How can a small helical protein grip a surface that mixes hydrophobic side chains, exposed backbone and charges of both signs? That is the problem posed by this site on a tautomerase cis-CaaD-like domain-containing protein from leotiomyceta.

Target sequence: MPLWIIYHPSNILEDDETRAKFAKDITGIYTGIGLPAFYVVVNFIKLDVRDTYVGAKTCVDTPFVRISIEHIAVTLEDSDDVYRKTSAHINDVIKKNVQPLGAEWEFHVDETERRLWMVKGLVAPPFGSEAEKQWAKQNAATPWE

Starting minibinder, 89 residues: DLLYEVYEELYEKYKDRLSDEESLLAFFLYTYASNYLKNQGIKSISEEEIKKLMARMAEIWRESFDNIDYDLLGDFFVELVLEYFRRKQ

Structure prediction before any mutation:
Amino acid sequence: MPLWIIYHPSNILEDDETRAKFAKDITGIYTGIGLPAFYVVVNFIKLDVRDTYVGAKTCVDTPFVRISIEHIAVTLEDSDDVYRKTSAHINDVIKKNVQPLGAEWEFHVDETERRLWMVKGLVAPPFGSEAEKQWAKQNAATPWE
Amino acid sequence: DLLYEVYEELYEKYKDRLSDEESLLAFFLYTYASNYLKNQGIKSISEEEIKKLMARMAEIWRESFDNIDYDLLGDFFVELVLEYFRRKQ
Repeated sequence: MPLWIIYHPSNILEDDETRAKFAKDITGIYTGIGLPAFYVVVNFIKLDVRDTYVGAKTCVDTPFVRISIEHIAVTLEDSDDVYRKTSAHINDVIKKNVQPLGAEWEFHVDETERRLWMVKGLVAPPFGSEAEKQWAKQNAATPWE
Repeated sequence: DLLYEVYEELYEKYKDRLSDEESLLAFFLYTYASNYLKNQGIKSISEEEIKKLMARMAEIWRESFDNIDYDLLGDFFVELVLEYFRRKQ
């Protein structure tokens, strides 16, 4: 499951159209490598404009968006180049959606143990297995062998 | 990482023929292969199976990307996976 937790101040990212576009672009990162769209969960967490401090300073003059990303369904090889290319792609998606709002941003990605993951009470199938391809086609979790 | 080494060599071979979007999709193919081939029980894969995987990816990408040379990316993907297994021997 890709989980994106987007902490944003209340003066940006509030309208449904902006949120829908951002969530769609995020989802495209993962459907672009064959994952089911429903694996992607995006939470928009609204903070008061005075609730974020960076370097011990408030962000009232320039909005700041902090994003925590959890990866389970796909993992990366332990390679500087792989990490850099992947982070650059994620950054491009965030930049496209956040920079036009006049905001700065920062993100990080955690990778989590796949065996500690359940979807609709089911164990997720192996990456790219026939069961996962079926889950992607139907965009729903269903029992599998 | 052998698969990434093969990807880099092939990318250098192909890069002058790839658009920026096609270069991103070539990296998606590497990412897909990296995760798929880690599954237990994957000891070999036929060119026909690789082409099926590519056709599925192309179907997904047609909704999000325009003017993509899918034959070129298909050649890239087949070469990537087959060369990986050749070197692994």

All structures and effects on binding described here are computed, and none has been tested by experiment.

At the start, the binder's first helix lies near target D81 and V82, its second spans target H89, I33 and the F127 loop, and its third meets target G32 and K133. Each variant makes one or two swaps in the template, meaning the best design so far.

## Variant 1: R56E and S64W

Together, R56E and S64W give a far better predicted binder, which becomes the template. On helix 3, R56 places a positive charge against target K133, and glutamate trades its backbone hydrogen bond for a salt bridge to that lysine. S64 has no steady partner, whereas tryptophan spreads across target K24, T27, T31 and A37. Both changes look favorable, but their shares cannot be separated here.

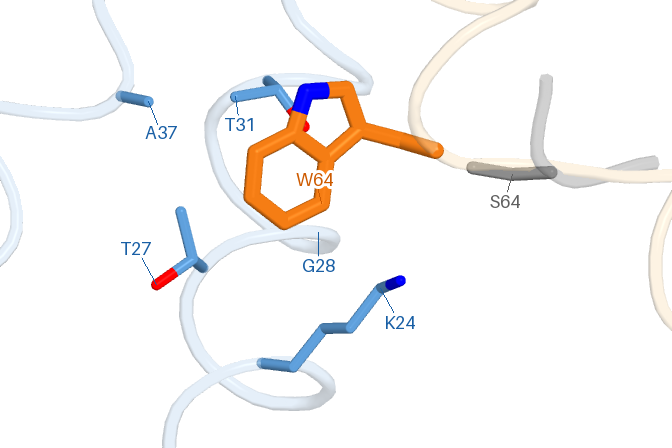
S64W beside target K24, T27, T31 and A37, with the old side chain gray, the new one orange and target residues blue. These views use one predicted model apiece and draw its polar contacts as dashes; the discussion ignores those that don't recur across predictions.

## Variant 2: W64L

With W64L, predicted binding is far weaker. Leucine only grazes target T31 and G32, giving up the broad patch that tryptophan covers. Hydrophobicity alone seems insufficient without the reach of the large ring, so W64 stays.

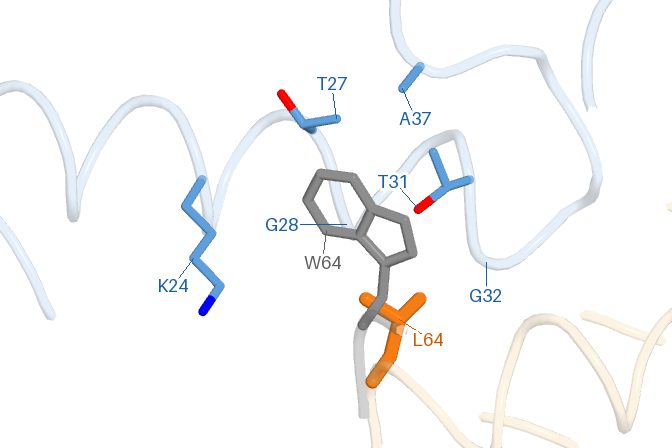
W64L near target K24, T27, T31, G32 and A37.

## Variant 3: Y30V

Y30V is expected to hurt binding and is not kept. Tyrosine extends from helix 2 to target V82, while valine, probably too short, finds no lasting contact. Binder Y7 also loses touch with target K85.

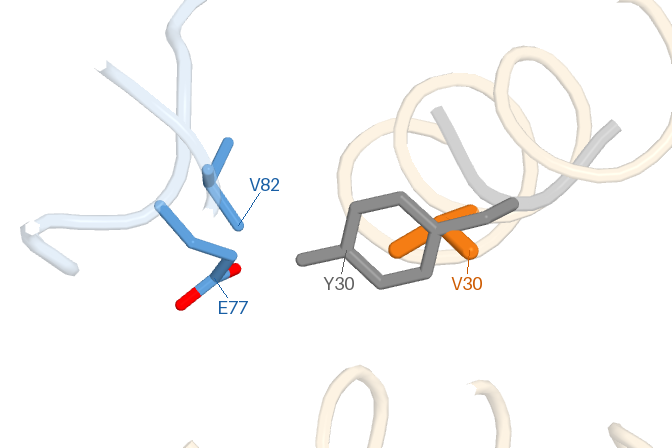
Y30V with target E77 and V82.

## Variant 4: D1E and Y30W

Pairing D1E with Y30W makes a far poorer predicted binder. In the template, the terminal D1 lies against the like-charged target E77, and Y30 meets target V82. Glutamate preserves the repulsion and tryptophan may crowd the site, but the variant has no reliable modeled placement from which to assign blame.

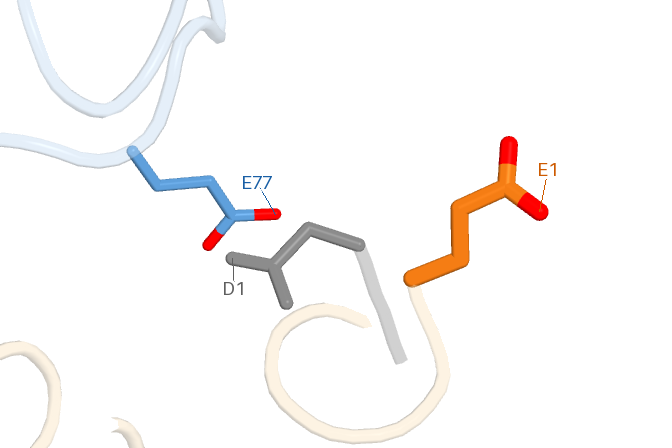
D1E beside target E77.

## Variant 5: Y7R and E8D

Y7R with E8D is predicted to impair binding severely. On the template's helix 1, Y7 rests on target K85 and E8 sits near target D81. Arginine would bring a positive charge to the lysine, while aspartate leaves two acids close together. This explanation is tentative because the binder's position becomes uncertain.

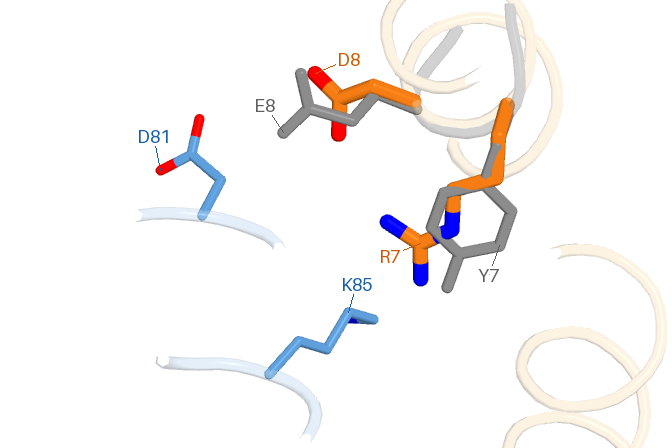
Y7R and E8D laid onto the template's pose, near target D81 and K85.

## Variant 6: Y4R

Predicted binding is much weaker with Y4R. The helix 1 tyrosine lies across target D81 and V82. Arginine might seem a natural partner for the aspartate, yet no convincing complex results, suggesting that ring packing matters more here than an opposite charge.

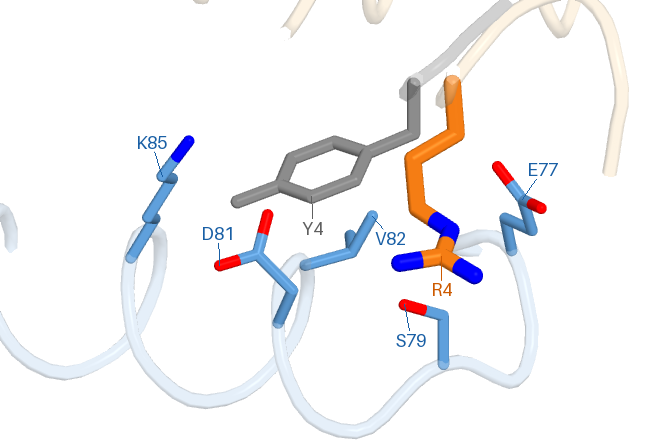
Y4R among target E77, D81, V82 and K85.

## Variant 7: Y7V and Q40H

The combination of Y7V and Q40H is expected to hurt greatly. In the template, Y7 contacts target K85, while Q40 on helix 2 hydrogen-bonds to the backbone of target F127 and touches G128 and S129. Either swap could disturb these contacts, but the modeled complex is too uncertain to show which.

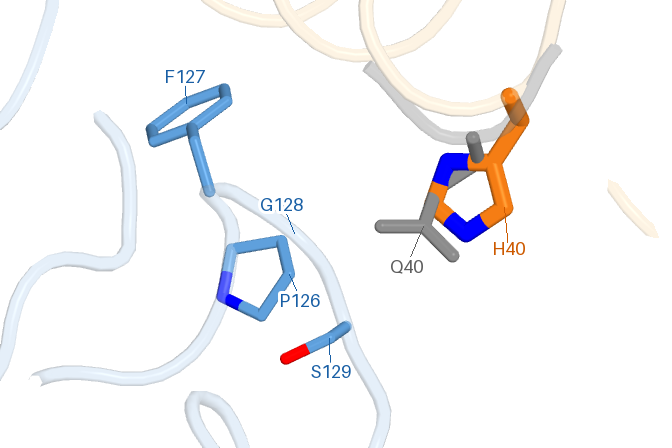
Q40H at target P126, F127, G128 and S129.

## Variant 8: Y32V

Y32V is a much poorer predicted binder. The helix 2 tyrosine leans on target F127, and with valine the binder has no dependable pose. A short, branched side chain probably cannot replace the contact between two aromatic rings.

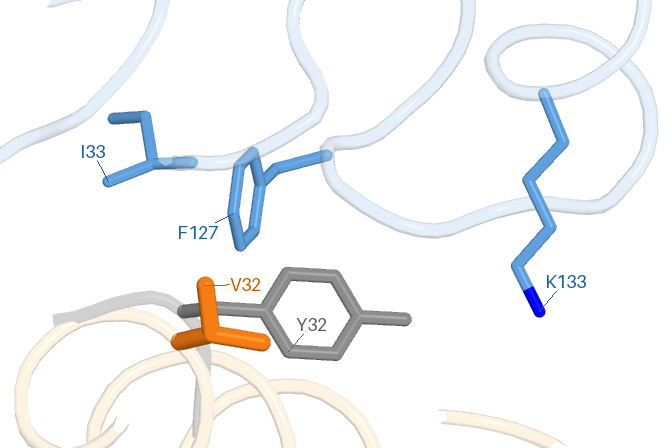
Y32V with target I33, F127 and K133.

## Variant 9: F27M

Swapping in methionine, F27M, is predicted to impair binding sharply. From helix 2, F27 covers K85, T86 and H89 along a target helix. The variant's placement is unresolved, but flexible methionine is plausibly a poor substitute for that rigid, flat surface.

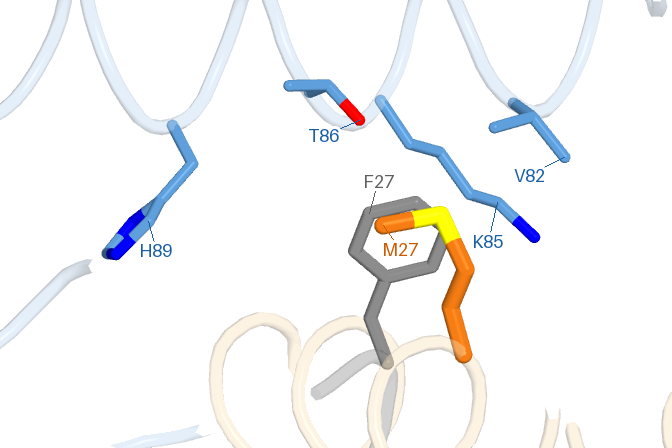
F27M facing target V82, K85, T86 and H89.

## Variant 10: N35H

With N35H, predicted binding is weaker. Like asparagine, histidine at this helix 2 position touches target V74 and F127 and hydrogen-bonds to the T75 backbone. However, binder N39 and Q40 lose their packing against target F127 and G128, so the larger side chain may displace its neighbors. The template is still variant 1.

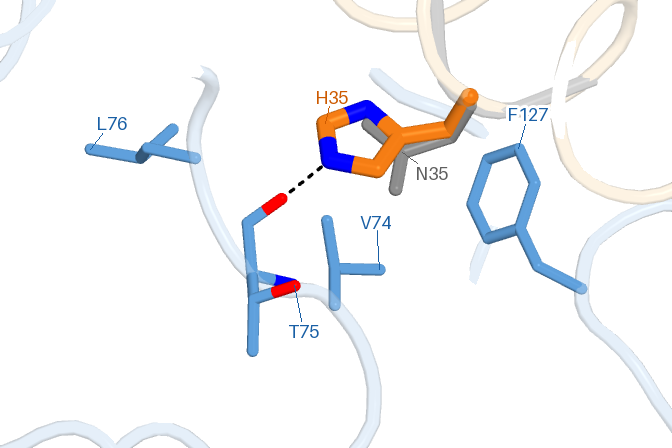
N35H among target V74, T75, L76 and F127.

## Variant 11: E8N and Y32F

E8N and Y32F together are predicted to improve binding, and both enter the template. N8 makes no steady contact but removes a negative charge near target D81. F32 keeps a ring against target F127 while shedding the hydroxyl. Reduced repulsion is a plausible cause, although neither swap is tested alone.

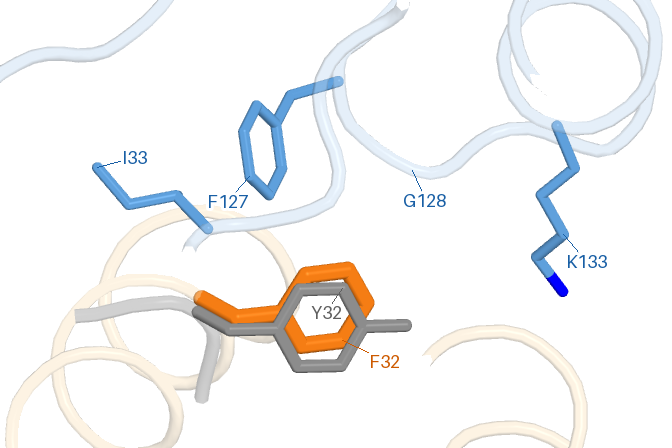
Y32F near target I33, F127, G128 and K133.

## Variant 12: F28Y and N35F

Combining F28Y and N35F on helix 2 yields a far poorer predicted binder. Y28 retains packing against target I29, G32 and I33 and adds a hydrogen bond to H89. F35 reaches more hydrophobic surface, including target I33 and L76, but forfeits asparagine's hydrogen bonds to T75. Covering polar groups without giving them a partner may outweigh the new contacts, or the extra bulk at position 28 may be responsible.

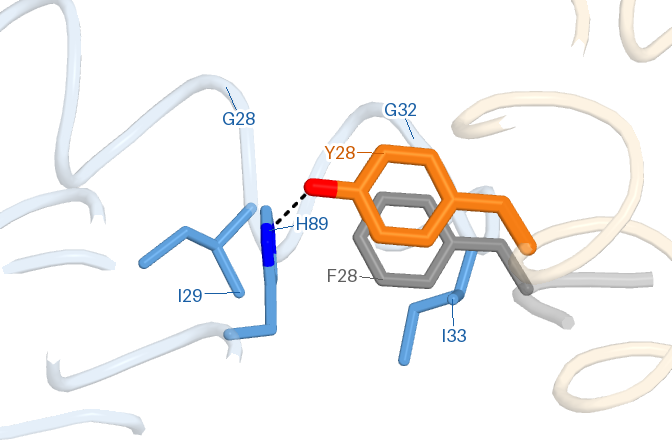
F28Y with target I29, G32, I33 and H89.

## Variant 13: Y4K and F27L

Y4K plus F27L is expected to hurt badly, and no clear binding arrangement emerges. The swaps remove one ring from target D81 and V82 and another from target K85 and H89. Either loss could suffice, judging by the earlier single swaps at these positions.

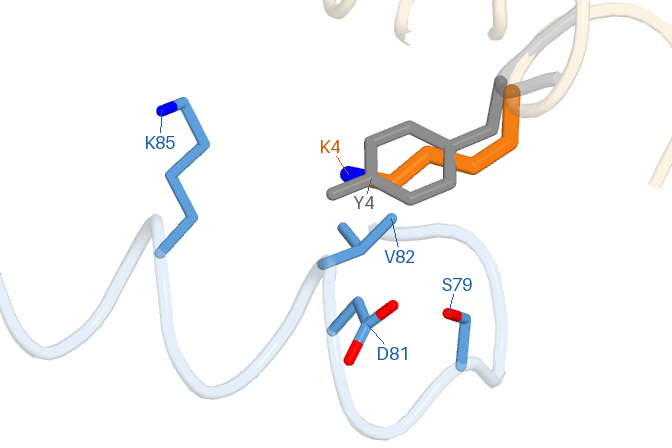
Y4K superimposed on the template's pose, with target D81, V82 and K85.

## Variant 14: Y4S and M57N

Predicted binding is far weaker with Y4S and M57N. Template Y4 covers target D81 and V82, while M57 on helix 3 rests against target I33 and G34. Smaller polar side chains would likely sacrifice packing at both patches, though the complex is too poorly defined to confirm it.

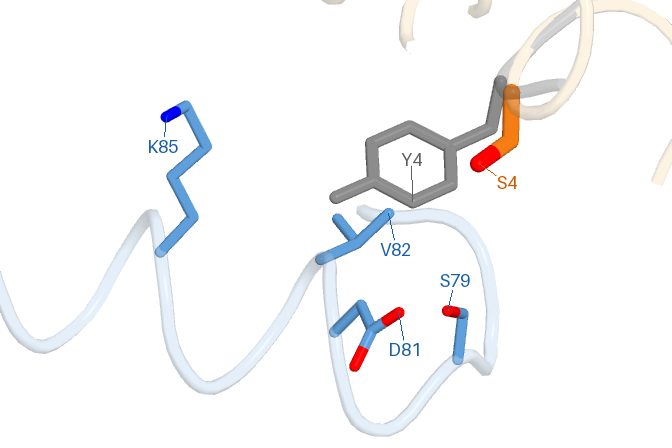
Y4S placed in the template's pose, near target D81, V82 and K85.

## Variant 15: Y4K and F65M

Y4K with F65M is also a much poorer predicted binder, without a trustworthy pose. Besides the ring at position 4, it loses the loop phenylalanine that touches target G32. Since Y4K could explain the result, this says little about F65M itself.

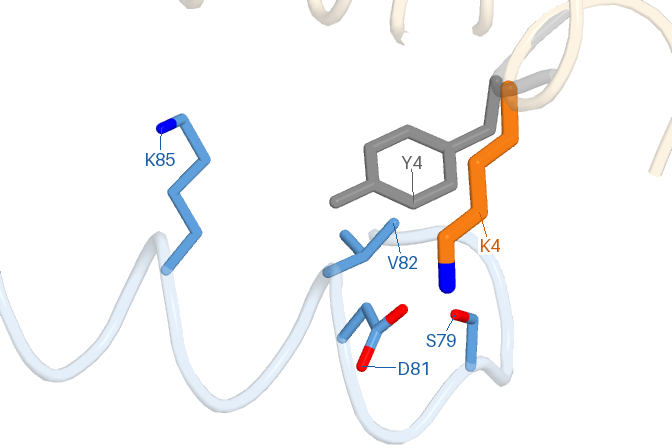
Y4K overlaid on the template's pose, beside target S79, D81, V82 and K85.

## Variant 16: E49R

E49R leaves predicted binding about the same and is not adopted. The helix 3 glutamate has no steady target contact. Arginine forms a salt bridge with target E130 but also approaches target K133, so attraction and repulsion may cancel.

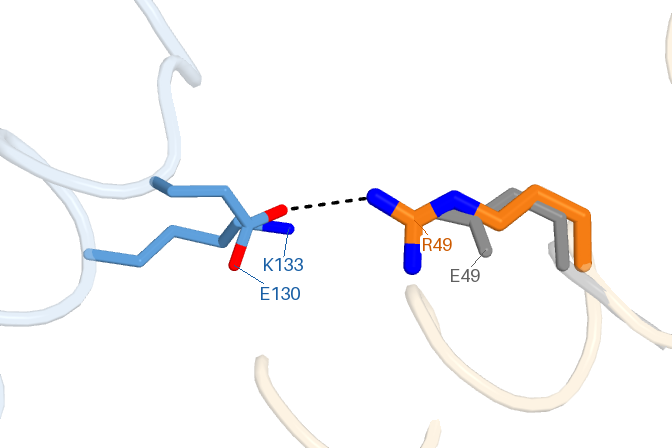
E49R with target E130 and K133.

## Variant 17: F28A

F28A is expected to help and joins the template. Alanine gives up target I29 but still touches G32 and I33. Elsewhere, binder Y4 gains contact with target K85, and binder F65 with target G28. A smaller side chain opposite this glycine-rich helix may let the whole binder settle more snugly.

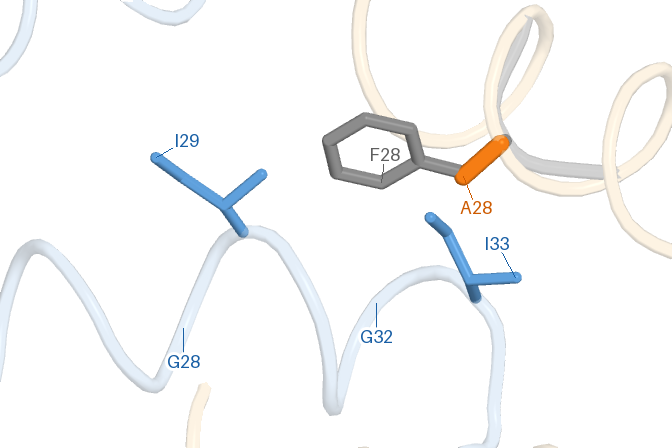
F28A facing target G28, I29, G32 and I33.

## Variant 18: N39S

Predicted binding is stronger with N39S, which is carried forward. On helix 2, the template's asparagine simply touches target F127, whereas serine also hydrogen-bonds to its backbone. Binder Q40 gains packing against target G128 and S129, suggesting that the shorter side chain accommodates this loop better.

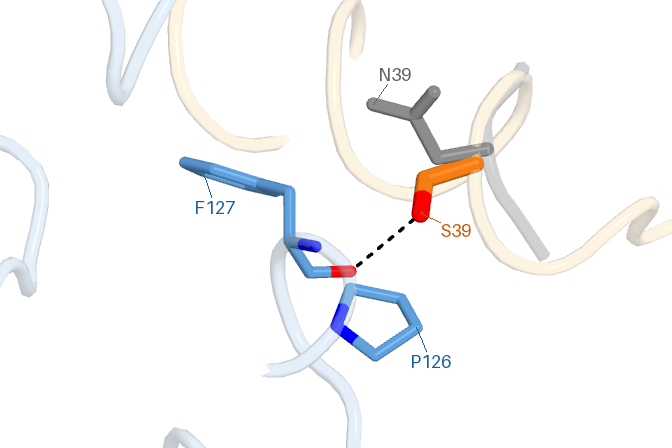
N39S beside target P126 and F127.

## Variant 19: Y4F

Y4F makes little difference to predicted binding, so the template keeps tyrosine. Phenylalanine preserves the contacts with target D81 and V82 and also touches K85. The ring appears to do the work here, with the hydroxyl dispensable.

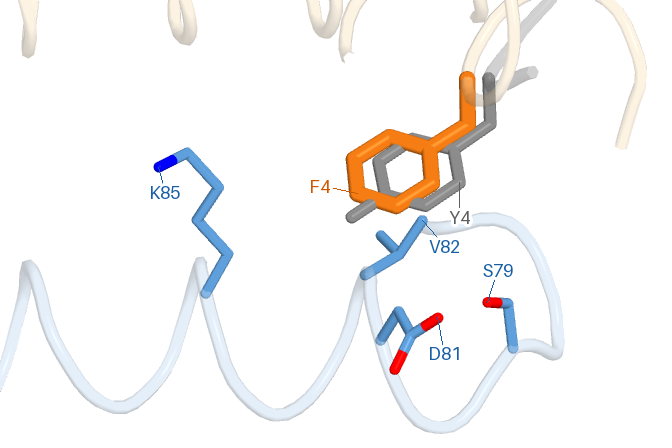
Y4F among target S79, D81, V82 and K85.

## The final design

Variant 18 is the best overall and a far better predicted binder than the start, with a confidently modeled interface. It carries E8N, F28A, Y32F, N39S, R56E and S64W.

Final sequence: DLLYEVYNELYEKYKDRLSDEESLLAFALYTFASNYLKSQGIKSISEEEIKKLMAEMAEIWREWFDNIDYDLLGDFFVELVLEYFRRKQ

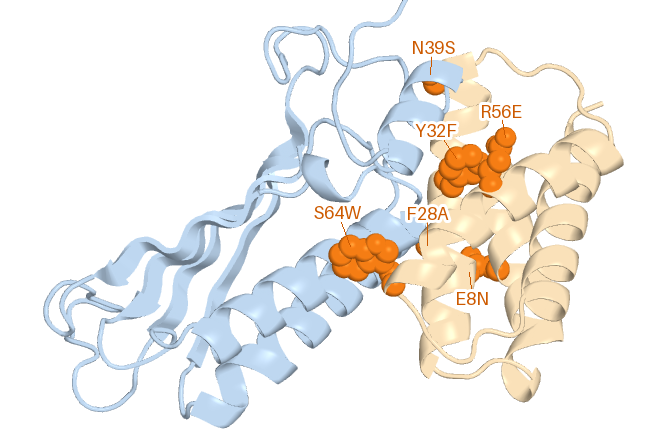
The final complex, with the target pale blue, the binder pale orange and side chains that differ from the start as orange spheres.

The predictions favor aromatic side chains at the binder's main packing positions: tyrosine or phenylalanine at 4 and tyrosine at 30 against target V82, phenylalanine at 27 against target K85 and T86, a ring at 32 against target F127, and tryptophan at 64 across the patch around target T27 and T31. They favor small residues where the target's backbone comes close, with alanine at 28 and a hydrogen-bonding serine at 39, and they prefer asparagine at 35 to partner target T75.

Glutamate at 56 opposite target K133 and a neutral residue at 8 near target D81 also fit, though their support comes only from paired swaps. The changes to avoid are replacing the key rings with aliphatic, small polar or charged side chains, and adding bulk at 35 or, probably, at 28, even when it creates new contacts.